Researcher: The target is an acyl carrier protein from an unclassified Spiroplasma: MNWLAEIAKLLKEKKGIKVKISLETNFRNLGLDSLELMDLIILAEEEYKFRIPDNKLSDINTVQDLIIIIEEVVNSNS

The starting design is a 73-residue minibinder: SPLTPEERAIVEYRYSALSGFVRVMIAKYINSIAEARNSGDVELAERLAEEFKEFLRKAARKLRALEEALAQN

This is the structural model for those sequences.
Amino acid sequence: MNWLAEIAKLLKEKKGIKVKISLETNFRNLGLDSLELMDLIILAEEEYKFRIPDNKLSDINTVQDLIIIIEEVVNSNS
Amino acid sequence: SPLTPEERAIVEYRYSALSGFVRVMIAKYINSIAEARNSGDVELAERLAEEFKEFLRKAARKLRALEEALAQN
Repeated sequence: MNWLAEIAKLLKEKKGIKVKISLETNFRNLGLDSLELMDLIILAEEEYKFRIPDNKLSDINTVQDLIIIIEEVVNSNS
Repeated sequence: SPLTPEERAIVEYRYSALSGFVRVMIAKYINSIAEARNSGDVELAERLAEEFKEFLRKAARKLRALEEALAQN
């Protein structure tokens, strides 16, 4: 799965954010506060059928942070 | 318009997950404001208090919207 492309797609479709993103992109610099970011993550969990542990959610700042955690969860569940 | 059972399950999860996140963030804001006050950083404490108020207002609106979506079934 190309998670960078999928996250960019979600940002565009759910938040109207069309700017080009990279692994280093900070979600706050896209105009997302912590509540909006959490909502985006929840929508991704439902779209792609994974679950991020609650204790990791508040520490996600960059696109790379999110992708690392997604890959850990997805690969652990097979 | 009514939700399908699948759509309802998504909204219920979204509500539960956001509620849990809000509780965690309330604790974090309270602790961060207290730490700023204890260190004498009044400007930081005031910024955090305003940020906390805005967070709570947005959270209440979003959770209420999800509750209303669930109530329409």

How does it sit on the target?

Modeller: All structures and binding effects here are computed, with no binder made or measured. On the binder's first helix, F21 lies against target S34, L35 and M38, A17 against I42, and L18 against M38, D39 and I42. Binder Y13 hydrogen-bonds to target E45, and binder K28 to target S58. From the second helix, F55 meets target L35. Salt bridges join binder R14 and K62 to target D39, binder K58 to target D33, and binder E51 to target R28.

Researcher: Call the best design so far the parent. Tell me plainly whether Y13F helps or harms its binding.

Modeller: It harms predicted binding badly. Binder Y13 rests against target I42, E45, E46 and R51. Phenylalanine keeps the ring but lacks the hydroxyl, and the variant has no reliable placement, suggesting that the hydrogen bond to E45 matters.

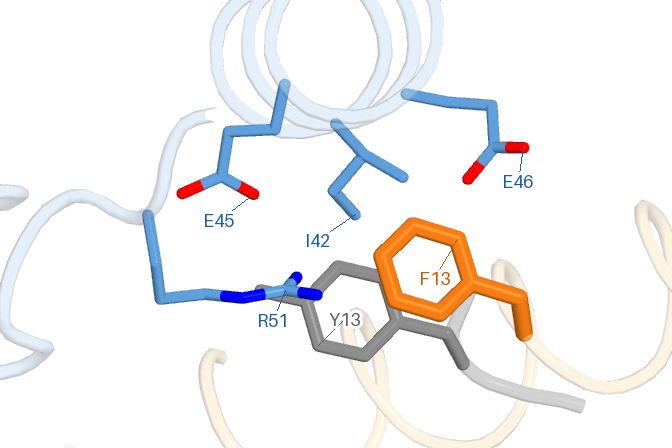
Y13F is shown with target I42, E45, E46 and R51, the old side chain gray, the new one orange and target residues blue. Each close-up shows one of several predicted models, with close polar atoms joined by dashes; the discussion ignores those that don't recur across predictions.

Researcher: Do S16E and R47K together improve or worsen binding?

Modeller: They worsen it in the prediction. Neither position holds a steady target contact before or after. Binder A59 gains contact with target L35 and binder L18 loses target D39, but that doesn't clearly explain the decline.

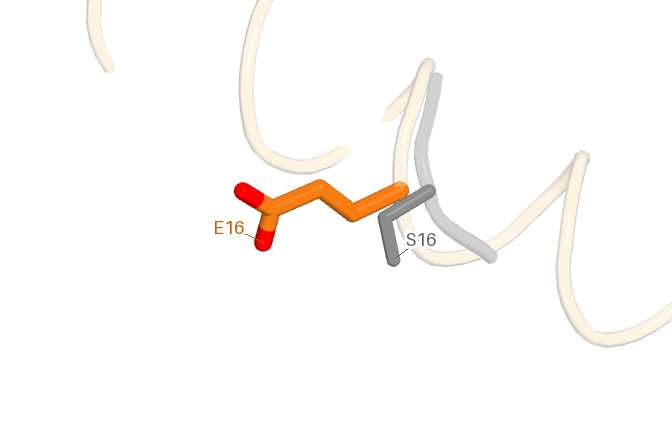
S16E is shown, with no target residue near enough to draw.

Researcher: Could S16D with L66K give a tighter hold?

Modeller: Yes, a tighter predicted hold, and this becomes the parent. Unlike the serine, binder D16 grazes target R51, whose charge complements it. Position 66 still has no steady contact. Binder R14 switches its salt bridge from target D39 to E46, and binder F21 gains target L57, while binder I10 and L18 ease away from target E46 and D39, respectively. Neither mutation can take the credit alone.

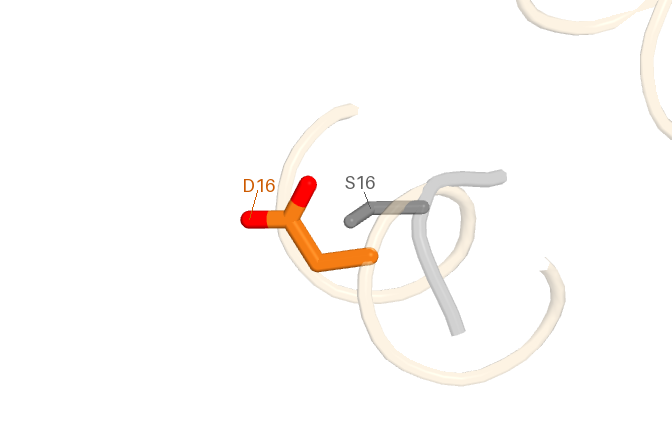
S16D is shown, with no target residue within drawing range.

Researcher: What happens to affinity when L18V and K28R are introduced?

Modeller: Predicted affinity falls sharply. In the parent, L18 lightly touches target L35, M38 and I42, and K28 hydrogen-bonds to the backbone of target S58. The variant finds no dependable fit. Shorter valine or bulkier arginine could be responsible.

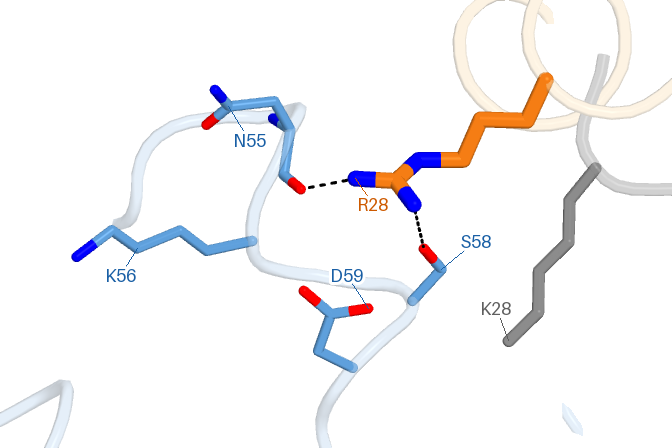
K28R is shown with target N55, K56, S58 and D59.

Researcher: Does L18I with M25T help or harm?

Modeller: It does heavy harm to modelled binding, leaving the new contacts uncertain. Binder M25 lies against target S58, which threonine may not reach. Both new side chains also branch close to the backbone, a shape that helices tend to tolerate less well.

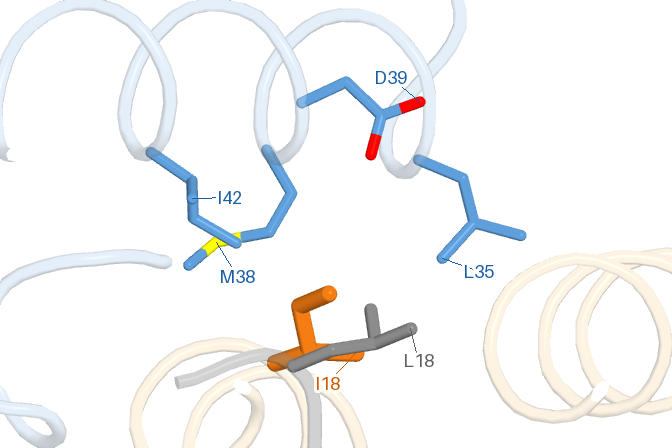
L18I is shown with target L35, M38, D39 and I42.

Researcher: Can you tell me whether K28T with A59W improves binding?

Modeller: It greatly worsens predicted binding, and no convincing complex emerges. Binder A59 sits against target L35, where tryptophan may be too large. Threonine at binder 28 may also fall short of the target's S58 backbone.

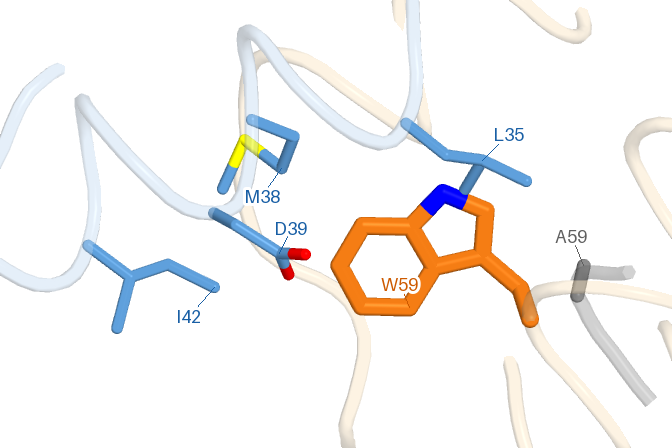
A59W is laid onto the parent's pose beside target L35, M38, D39 and I42.

Researcher: Could K28D and A59I, at those same positions, tighten the hold?

Modeller: No, the expected hold is far looser, with no trustworthy placement. Aspartate cannot donate lysine's side-chain hydrogen bond to target S58, and isoleucine might crowd target L35. This step doesn't separate those possibilities.

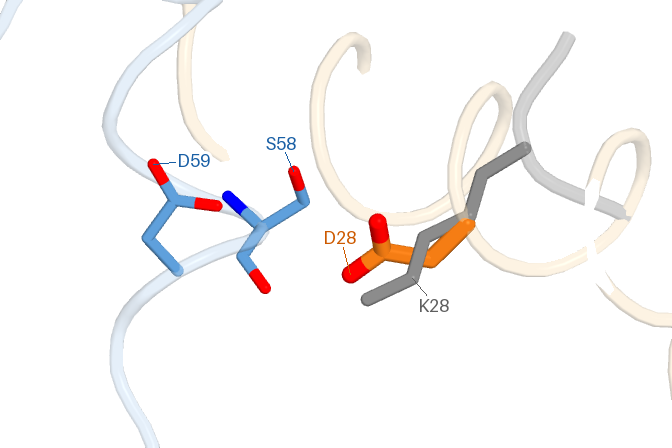
K28D is laid onto the parent's pose beside target S58 and D59.

Researcher: What happens to affinity with I10K and A17E?

Modeller: Computed affinity drops steeply. Binder I10 only brushes target E46, while A17 sits against target I42. The variant's contacts are unresolved, but pushing a charged glutamate against that hydrophobic side chain could be costly.

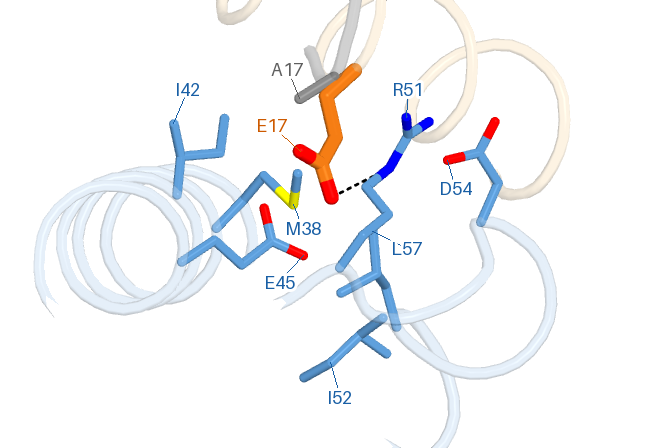
A17E is shown with target residues including M38, I42, E45 and R51.

Researcher: Tell me whether A60G alone helps or harms.

Modeller: It helps predicted binding and is carried forward. Neither alanine nor glycine at this second-helix position has a steady target contact, so the contacts don't explain the gain.

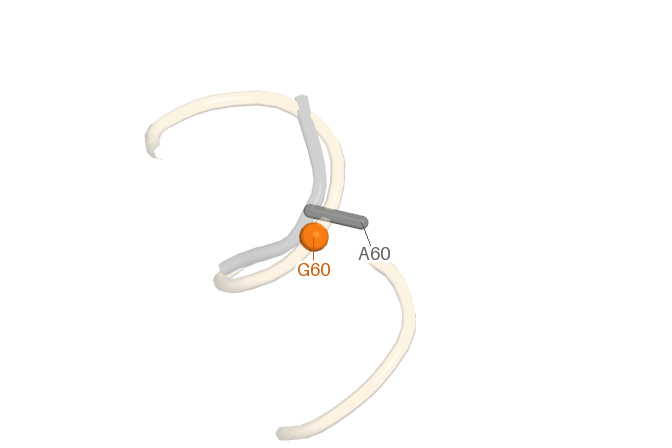
A60G is shown, with no target residue close enough to draw.

Researcher: Do K58Q and A59L improve or worsen binding?

Modeller: They worsen it severely in the prediction, and the binder's placement becomes unclear. Binder K58 pairs with target D33, and both K58 and A59 touch target L35. Glutamine removes the charge for that salt bridge, while leucine may overfill alanine's space.

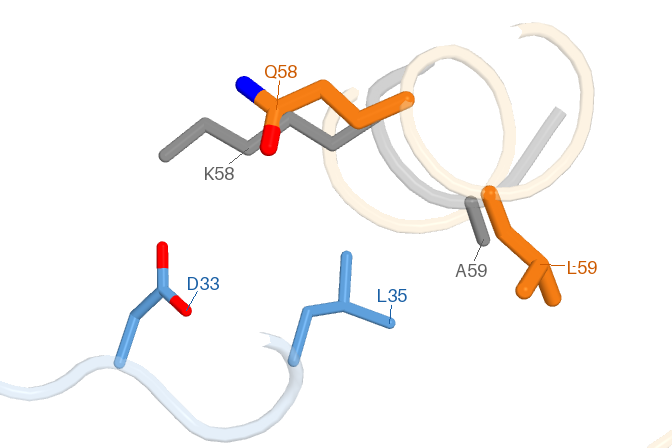
K58Q and A59L are laid onto the parent's pose beside target D33 and L35.

Researcher: Could L18R give the binder a tighter hold?

Modeller: No, a much looser one is predicted. Binder L18 only skims target L35 and I42. With arginine the binder shifts: R18 meets target M38 and L57, forms salt bridges with E45 and D54, and hydrogen-bonds to the I52 backbone. Binder E7 and V11 gain contacts too. However, R18 presses against the similarly charged target R51, and binder Y13 loses its hydrogen bond to target E45 and its contacts with E46 and R51. Those costs apparently outweigh the new pairings.

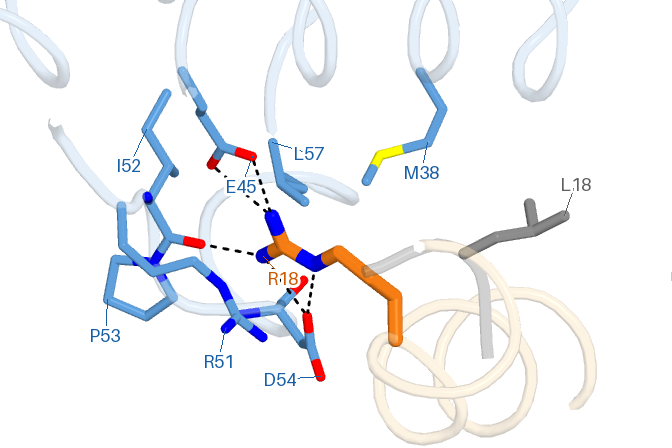
L18R is shown with target residues including M38, E45, R51, I52 and D54.

Researcher: What does F21L do to affinity?

Modeller: Predicted affinity falls a long way. Binder F21 spans target S34, L35, M38 and L57, whereas leucine keeps only M38. Binder Y13 also loses its packing against target R51, and binder R14 against target E46. Hydrophobicity alone seems insufficient without the ring's breadth.

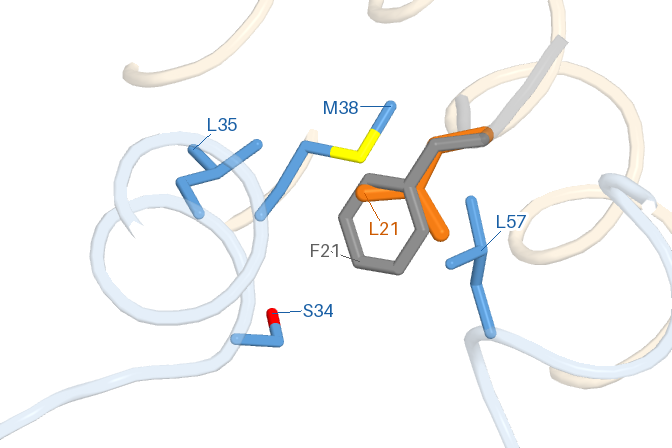
F21L is shown with target S34, L35, M38 and L57.

Researcher: Does L18V help or harm when paired with K28H?

Modeller: The pair harms modelled binding greatly and gives no settled arrangement. Histidine may miss the target S58 backbone that lysine reaches, and valine may lose leucine's light touch on target L35 and I42. Again, neither effect is isolated.

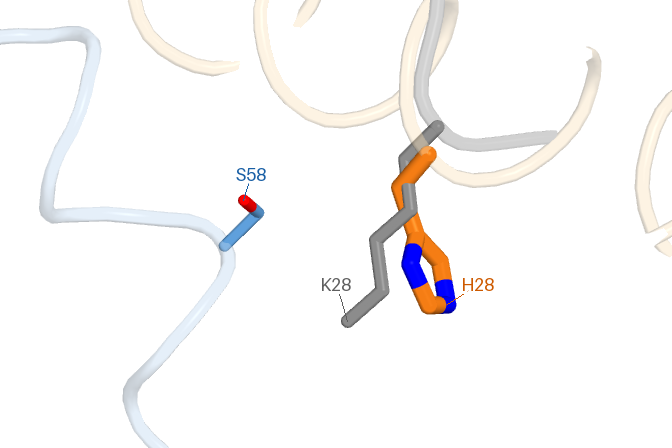
K28H is laid onto the parent's pose beside target S58.

Researcher: Is binding improved or worsened by A17V with V24H?

Modeller: It is predicted to be far worse. In the parent, A17 meets target I42 and V24 meets target D54. Both replacements are larger and might keep the first helix from seating closely, though the variant's geometry is too uncertain to tell.

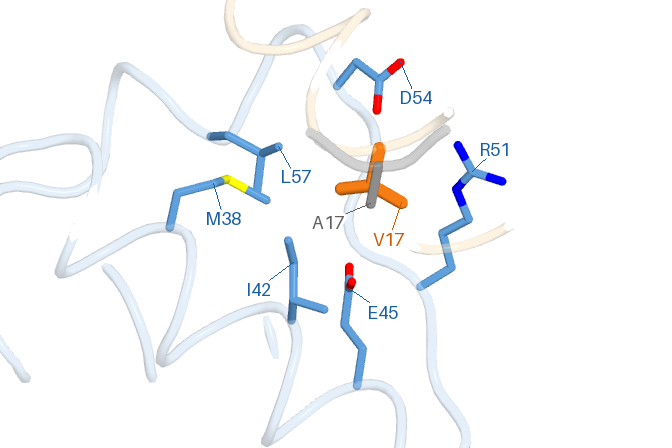
A17V is shown with target residues including M38, I42, E45 and L57.

Researcher: Could S32D with A59G tighten the hold?

Modeller: Yes, the computed hold is tighter, and both join the parent. Binder position 32 has no steady target contact either way, and G59 touches target L35 more lightly than alanine does. Extra room there would fit the losses in variants with larger residues at 59, but all of these involve a second mutation, so the cause stays open.

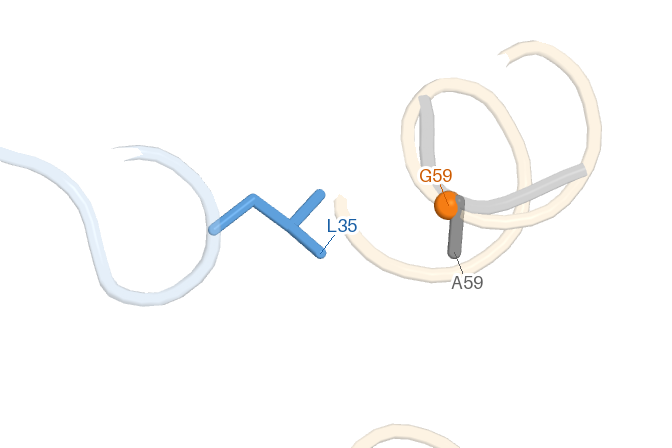
A59G is shown with target L35.

Researcher: What happens to affinity when I10Y and Y13F come together?

Modeller: Expected affinity falls sharply, with no reliable bound arrangement. Binder I10 has only a glancing contact with target E46, while Y13 hydrogen-bonds to target E45. Y13F is damaging by itself in the earlier step, and a tyrosine at 10 apparently doesn't compensate.

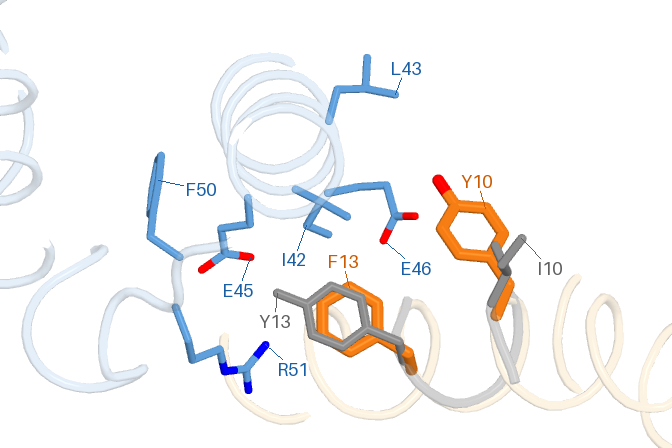
I10Y and Y13F are shown with target I42, L43, E45, E46, F50 and R51.

Researcher: Tell me plainly whether F21H helps or harms.

Modeller: It harms predicted binding severely, and the new contacts can't be assigned. Histidine keeps a ring, but a smaller, more polar one, which probably suits target L35, M38 and L57 less well than phenylalanine does.

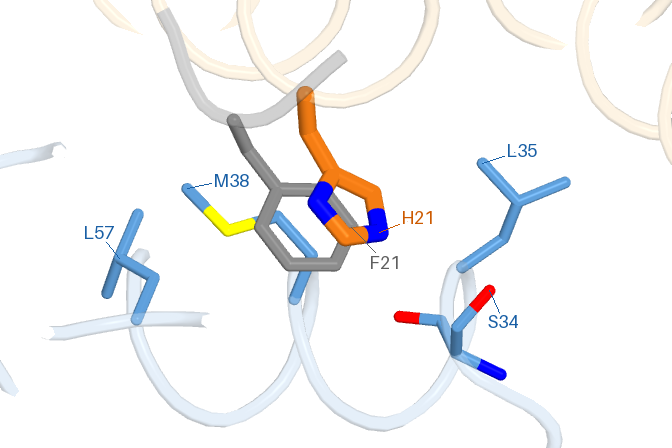
F21H is shown with target S34, L35, M38 and L57.

Researcher: Does L18I with G59D improve or worsen binding?

Modeller: It worsens computed binding greatly, leaving no clear placement. Binder L18 and G59 both brush target L35. Aspartate may put a charge against that hydrophobic residue, and isoleucine's branching may fit poorly nearby.

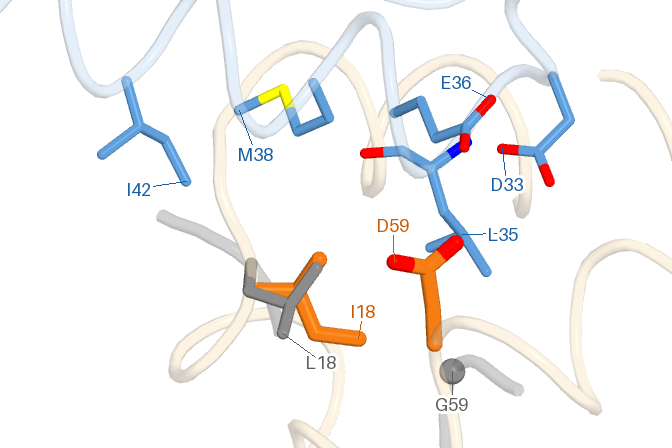
L18I and G59D are laid onto the parent's pose beside target D33, L35, E36, M38 and I42.

Researcher: Could M25L give a tighter hold?

Modeller: No, the predicted hold is much looser, and the variant can't be placed with confidence. Binder M25 rests against target S58. Leucine is also hydrophobic, so methionine's reach and flexibility may be what matter.

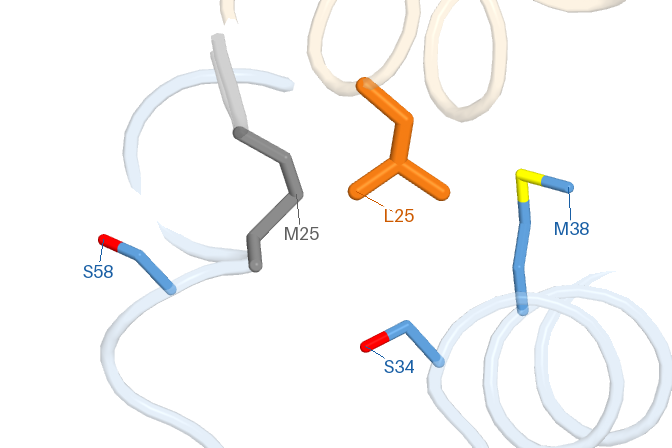
M25L is shown with target S34, M38 and S58.

Researcher: Which design comes out best overall?

Modeller: The one carrying S16D, S32D, A59G, A60G and L66K, which is predicted to bind far better than the start and has a confidently modelled interface. Its sequence is: SPLTPEERAIVEYRYDALSGFVRVMIAKYINDIAEARNSGDVELAERLAEEFKEFLRKGGRKLRAKEEALAQN

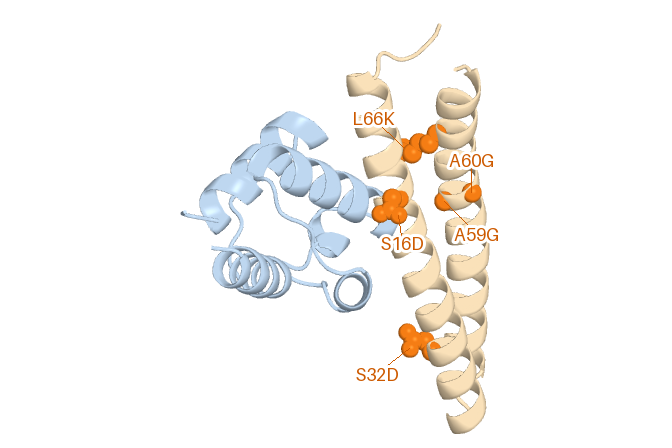
The final complex is shown with the target pale blue, the binder pale orange and side chains that differ from the start as orange spheres.

Researcher: What does this target want from a binder?

Modeller: The predictions favor hydrophobic cover at the center: binder F21 across target S34, L35, M38 and L57, binder F55 on target L35, and a small A17 against target I42. They favor tyrosine at binder 13 for its hydrogen bond to target E45, and methionine at 25 against target S58. Nearby, the best design keeps K28 against target S58 and V24 against target D54.

Around that center, it matches charges: binder R14 with target E46, D16 with target R51, K58 with target D33, and K62 with target D39.

The predictions disfavor leucine or histidine at binder 21, phenylalanine at 13, leucine at 25 and arginine at 18. Paired mutations also suggest, less firmly, keeping L18 and K28 and avoiding bulk or negative charge at 17 and 59, where the binder lies close to the target's hydrophobic I42 and L35.